The starting design is a 71-residue, three-helix minibinder that lies against a largely helical face of an anti-anti-sigma factor from Nocardioides.

Target sequence: MTTSVHTLSDVGATGDADGATIRLVGSFDARCTAEVRDALHALLAEHRTVVVDLAEVHGVDLTALRVLAAASHQAQREGHHVVLRGCGPAVRRLLHLSHLIRAVEVERVAVPA

Starting binder: SGFSKEEEELIDEIDDIVHKKTLKYIEENGLSFDDYMEINAIFFKEYIKERGLTKLYEKDIKEFKKFMKEN

All structures and binding effects here are computed predictions, and experiments might show otherwise.

Binder helix 1 sets D12, D15 and H19 against target R102. Helix 2 rests F33 and M37 along the target surface from L62 to H73, and gathers N40, A41 and F44 around the target's loop residue H99. Helix 3 covers target L97 and L94 with F64 and F67.

## Mutant 1

The edits are F33V, N40H and F67N. Originally, F33 touches target A69, A70 and H73, N40 meets H99, and F67 covers L62 and L94. Together they are predicted to weaken binding. H40 hydrogen-bonds to target H99, but V33 loses A69 and N67 makes no lasting contact, so lost hydrophobic packing probably outweighs the new bond. The starting design remains the current lead.

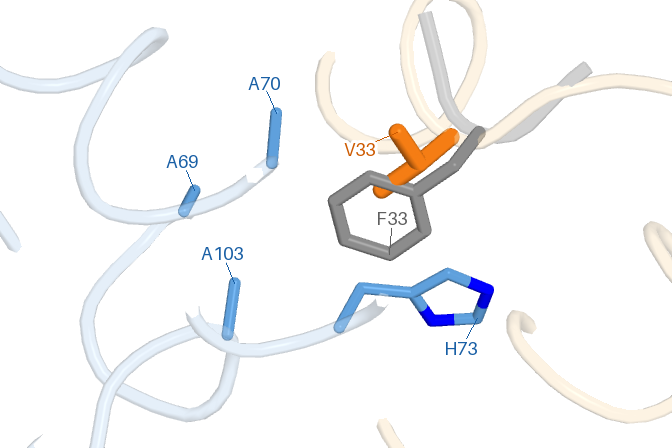
F33V beside target A69, A70, H73 and A103, with the old side chain gray, the new one orange and target residues blue. Dashes in these pictures mark polar contacts in a single prediction; the text follows the consensus of the predictions, so the two can differ.

## Mutant 2

D12N alters a salt-bridge partner of target R102, D15Y a hydrogen-bond partner of H96, and L23V a residue grazing H73. In silico, affinity should stay about the same. N12 hydrogen-bonds to target R102 and Y15 to the H96 backbone, apparently an even exchange. The edits are not kept.

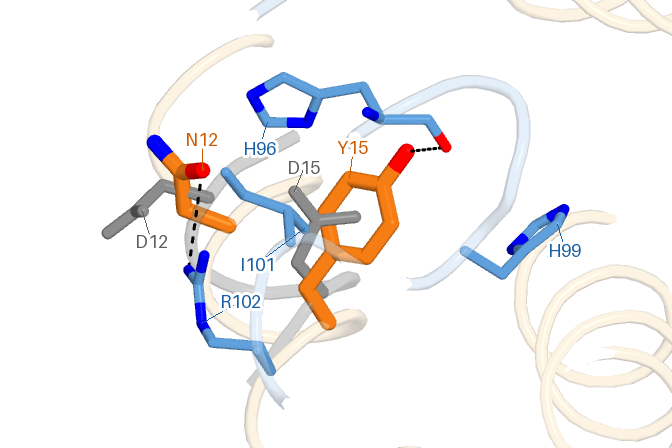
D15Y and D12N beside target H96, H99, I101 and R102.

## Mutant 3

L10I, I26L and I42K change residues with no regular target contact. If they are introduced, binding is expected to improve, and this mutant becomes the current lead. The new residues also stay off the target, although binder N40 gains a hydrogen bond to the backbone of target H99. The effect is presumably indirect.

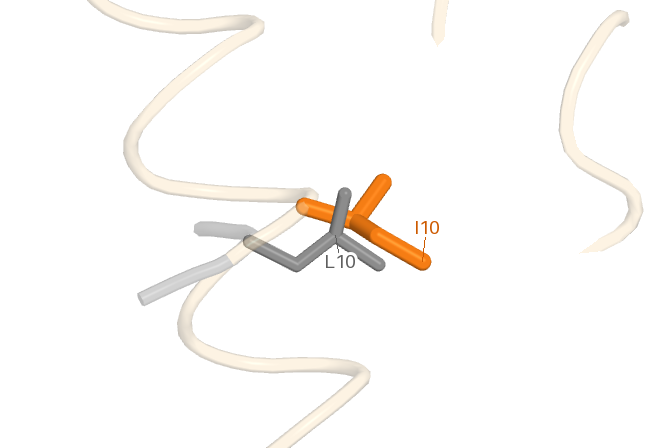
L10I, with no target residue close enough to draw.

## Mutant 4

H19W, Y57V and D60W replace a contact with target R102, a hydrogen bond to H99 and a salt bridge with R93, respectively. Predicted affinity comes out far behind the current lead. No reliable bound arrangement emerges; perhaps two bulky tryptophans are hard to accommodate among these polar partners.

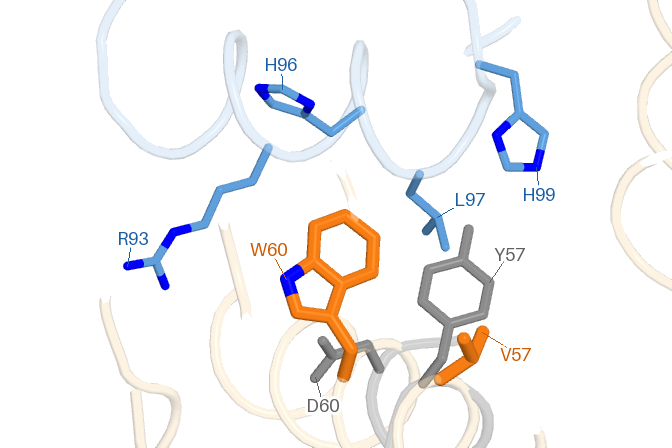
D60W and Y57V with target R93, H96, L97 and H99.

## Mutant 5

M37A shortens a side chain lying against target L62, R66, S98 and L100, while D60I removes an acid paired with R93. The pair weakens modelled binding. A37 reaches only target R66 and I60 merely brushes L97 and H99, suggesting costs in both packing and charge pairing.

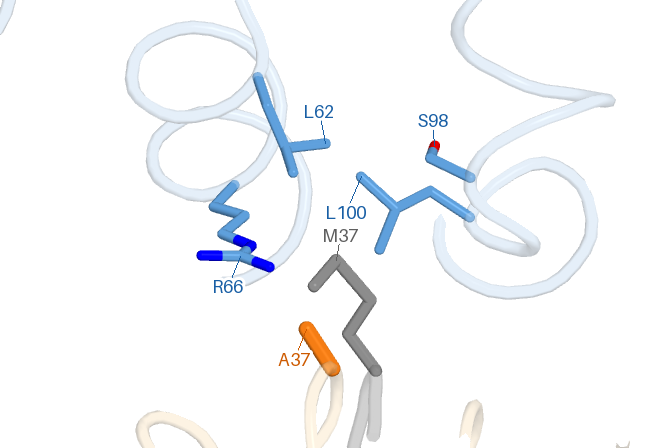
M37A among target L62, R66, S98 and L100.

## Mutant 6

F33Y adds a hydroxyl to the ring on target A69, A70 and H73, Y57W replaces a hydrogen-bond partner of H99, and I61E puts a charge near L97. These edits should lower computed affinity. Y33 keeps the same neighbours, but W57 shifts to target H96 and L97, and E61 presses on L97. Lost hydrogen bonding to target H99 may contribute.

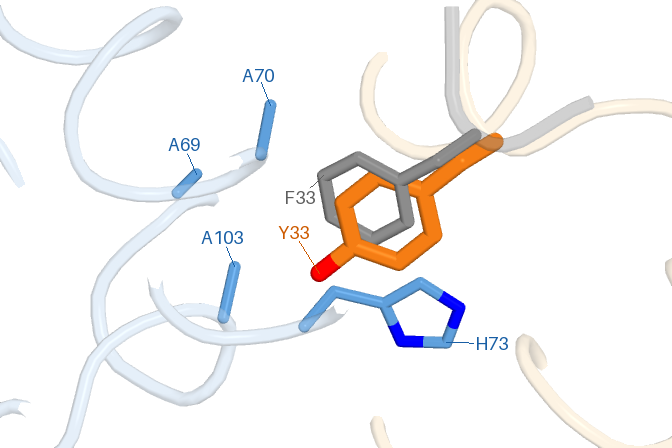
F33Y beside target A69, A70, H73 and A103.

## Mutant 7

H19E changes a neighbour of target R102, and F64I removes a ring covering L94 and L97. With both introduced, binding is predicted to weaken greatly. E19 touches target R102 without forming a salt bridge, and I64 retains only L97. Reduced coverage of the leucines is one plausible cause.

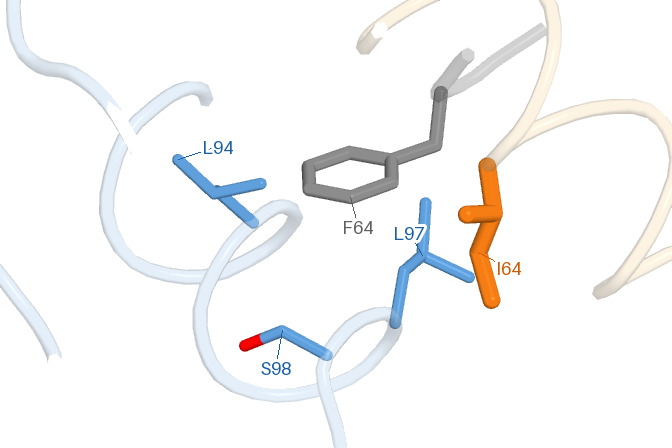
F64I beside target L94, L97 and S98.

## Mutant 8

D12K reverses a charge beside target R102, while F33N and A41S put polar groups in place of contacts with A69, A70, H73 and H99. Expected affinity falls far below that of the current lead. The binder cannot be placed with confidence, so charge repulsion and lost hydrophobic burial remain conjectures.

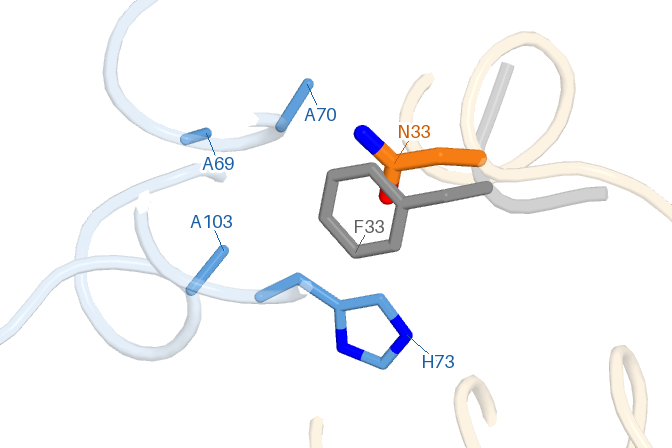
F33N, overlaid on the earlier design's pose, with target A69, A70, H73 and A103.

## Mutant 9

S4T and R51N alter the binder's opening loop and helix 2, where neither residue steadily touches the target. They strengthen predicted binding and are carried into the current lead. Neither new residue joins the interface, but binder D15 now hydrogen-bonds to target H99. Other contacts disappear, leaving the reason unclear.

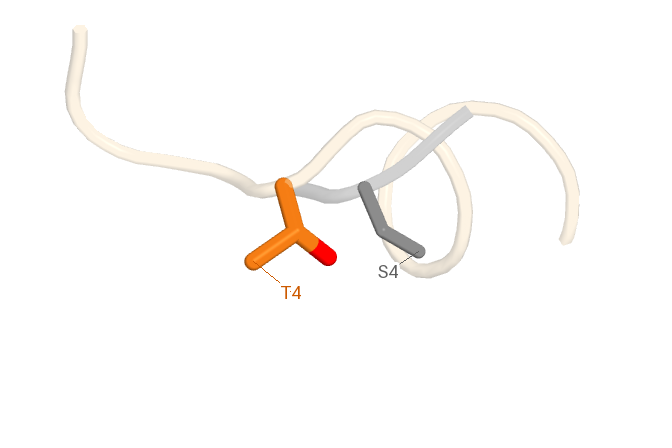
S4T, with no target residue within drawing range.

## Mutant 10

D15E and F44W enlarge two partners of target H99, and F64I trims the side chain on L97 and S98. In silico, affinity should drop sharply. W44 hydrogen-bonds to target H99, but E15 turns to H96, I64 loses S98, and binder D16 loses its salt bridge with target R102. The fit around the loop may be sensitive to side-chain shape.

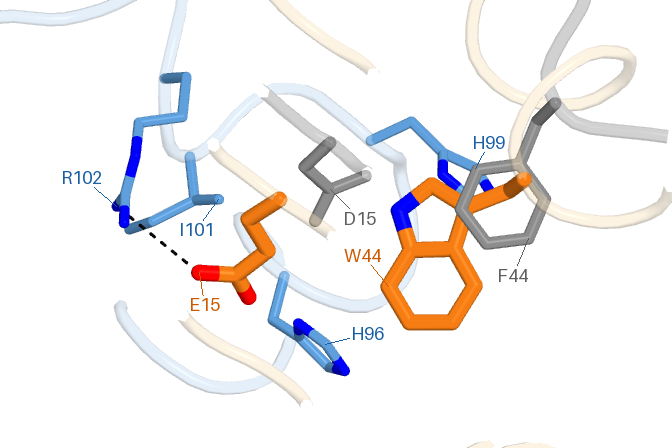
D15E and F44W with target H96, H99, I101 and R102.

## Mutant 11

D15N neutralises a hydrogen-bond partner of target H99, and F44M replaces the ring against that histidine. If both are made, modelled binding becomes much weaker. Both new residues still contact target H99, although binder N40 loses its bond to that residue's backbone. Flexible methionine may support the loop poorly, but the contacts hardly explain so large a loss.

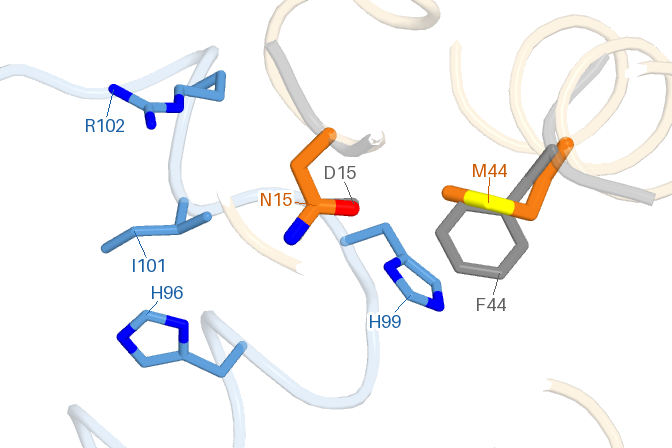
D15N and F44M with target H96, H99, I101 and R102.

## Mutant 12

T4S restores the original serine and K20E reverses a charge on helix 1; neither old residue holds a target contact. Computed affinity trails the current lead by a wide margin. Both positions remain off the interface, while binder D15 switches from target H99 to H96. No direct contact accounts for the result.

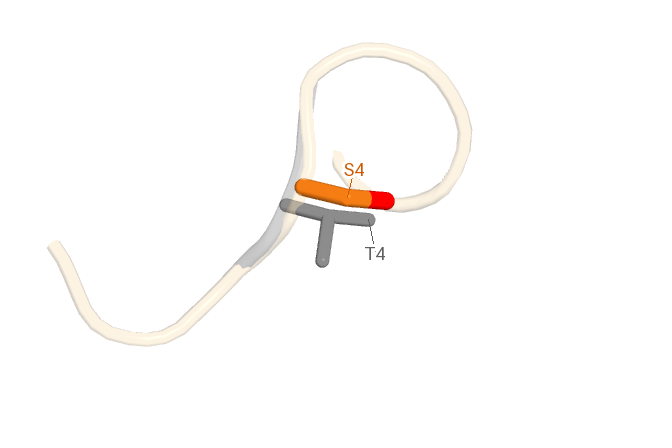
T4S, with the old binder overlaid on the new pose and no target residue near enough to draw.

## Mutant 13

F3G removes a loop side chain that skims target L97, and F44R replaces the ring on H99 with a cation. The combination greatly weakens predicted binding. G3 has no lasting contact, and R44 still meets target H99, but binder D15 lets go of it. Arginine may disturb this cluster, or glycine may loosen the binder's loop.

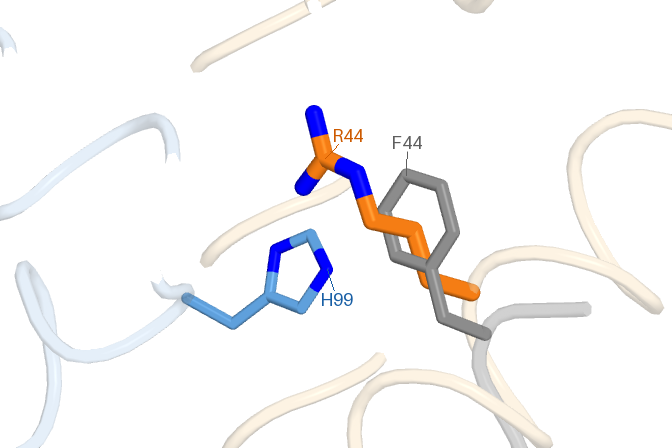
F44R beside target H99.

## Mutant 14

D15P and D60K replace two hydrogen-bond partners of target H99, and D16N neutralises an acid paired with R102. Modelled affinity should fall. N16 hydrogen-bonds to target R102, but P15 touches only I101 and K60 disengages. Removing three acids probably suits this arginine- and histidine-rich surface poorly, and proline may strain helix 1.

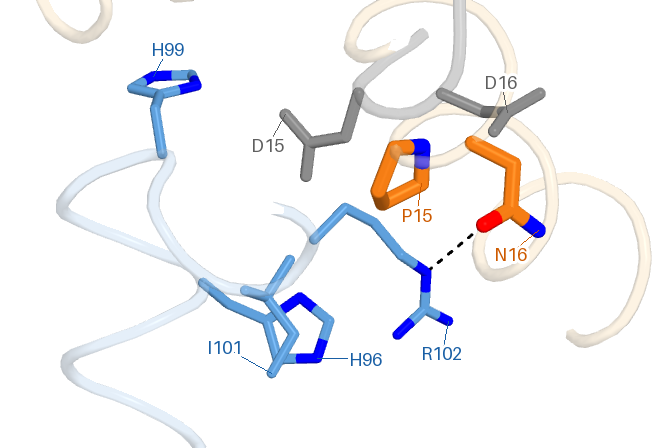
D15P and D16N with target H96, H99, I101 and R102.

## Mutant 15

M37F places a ring where methionine touches target L62, R66 and L100, while I48S changes a residue outside the interface. With these edits, binding is expected to improve, and both enter the current lead. F37 lies against target L62, R66 and S98, and binder E38 regains its salt bridge with R66. The rigid ring may fill this site better, though its effect cannot be separated from that of I48S.

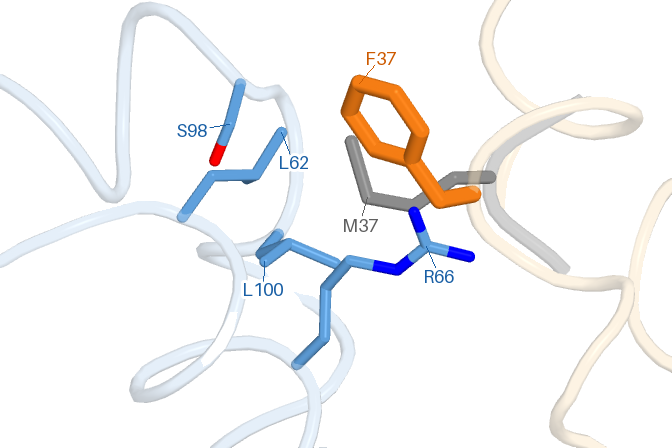
M37F among target L62, R66, S98 and L100.

## Mutant 16

F3W enlarges a residue grazing target L97, and F64Q swaps the ring on L97 and S98 for an amide. Predicted affinity comes out behind the current lead. W3 settles on target L97, and Q64 hydrogen-bonds to H99 and the L97 backbone. These bonds may not repay the cost of stripping water from an amide and losing aromatic packing.

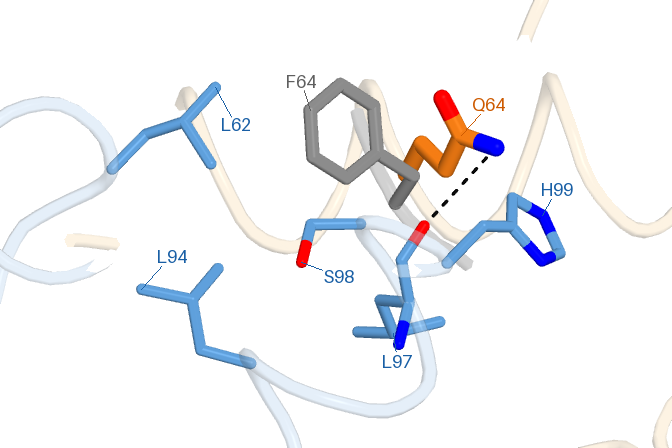
F64Q with target L62, L94, L97, S98 and H99.

## Mutant 17

F37A removes the ring on target L62, R66 and S98, and F67E puts an acid where phenylalanine covers A90, R93, L94 and L97. Together they severely weaken computed binding. A37 keeps only target R66, while E67 forms a salt bridge with R93 but loses A90 and L94. The new ion pair seems a poor substitute for two hydrophobic anchors.

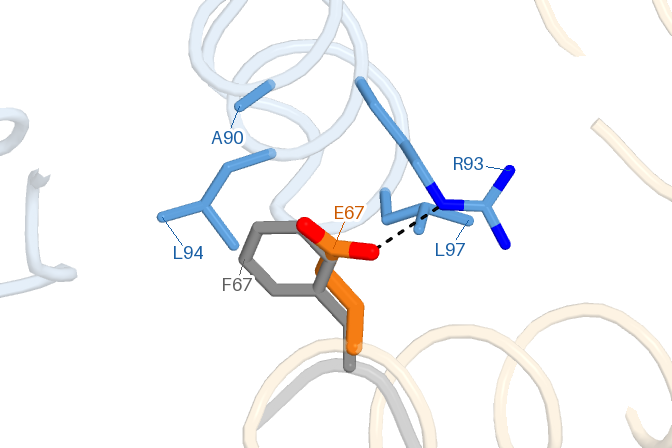
F67E beside target A90, R93, L94 and L97.

## The final design

The best design overall is mutant 15, which carries S4T, L10I, I26L, M37F, I42K, I48S and R51N. It is predicted to bind far better than the starting design, through a confidently modelled interface.

Final binder: SGFTKEEEEIIDEIDDIVHKKTLKYLEENGLSFDDYFEINAKFFKEYSKENGLTKLYEKDIKEFKKFMKEN

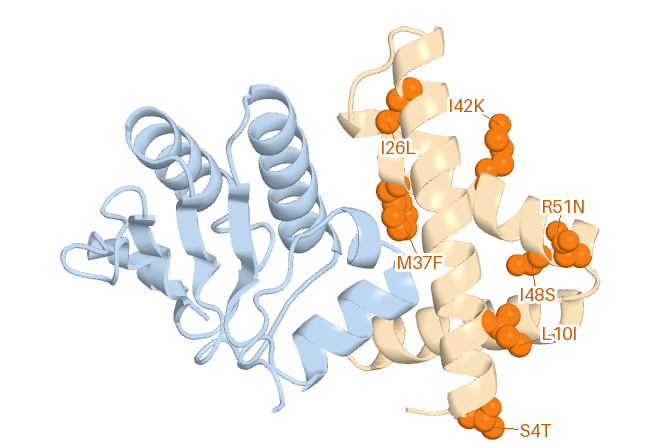
The final complex, with the target pale blue, the binder pale orange and side chains that differ from the start as orange spheres.

Every mutant combines edits, so preferences at single positions are inferences. Six of the seven retained edits make no steady target contact, which suggests that the supporting scaffold also matters.

The predictions favor phenylalanine at five binder positions: 33 against target A69, A70 and H73; 37 against L62, R66 and S98; 44 against H99; 64 against L97 and S98; and 67 against A90, R93, L94 and L97. Around these rings they favor acids facing arginines, with binder D12 and D16 at target R102, E38 at R66 and E63 at R93. Binder D15, N40 and D60 supply hydrogen bonds to target H99, and binder H19 supplies one to the backbone of target R102. Helix 1 allows some latitude, since D12N and D15Y are tolerated alongside L23V.

The predictions disfavor shrinking the aromatic anchors or making them polar, even for a new hydrogen bond or salt bridge. They also argue against replacing binder H19 or F44, and against putting lysine in place of the acids that face this basic surface.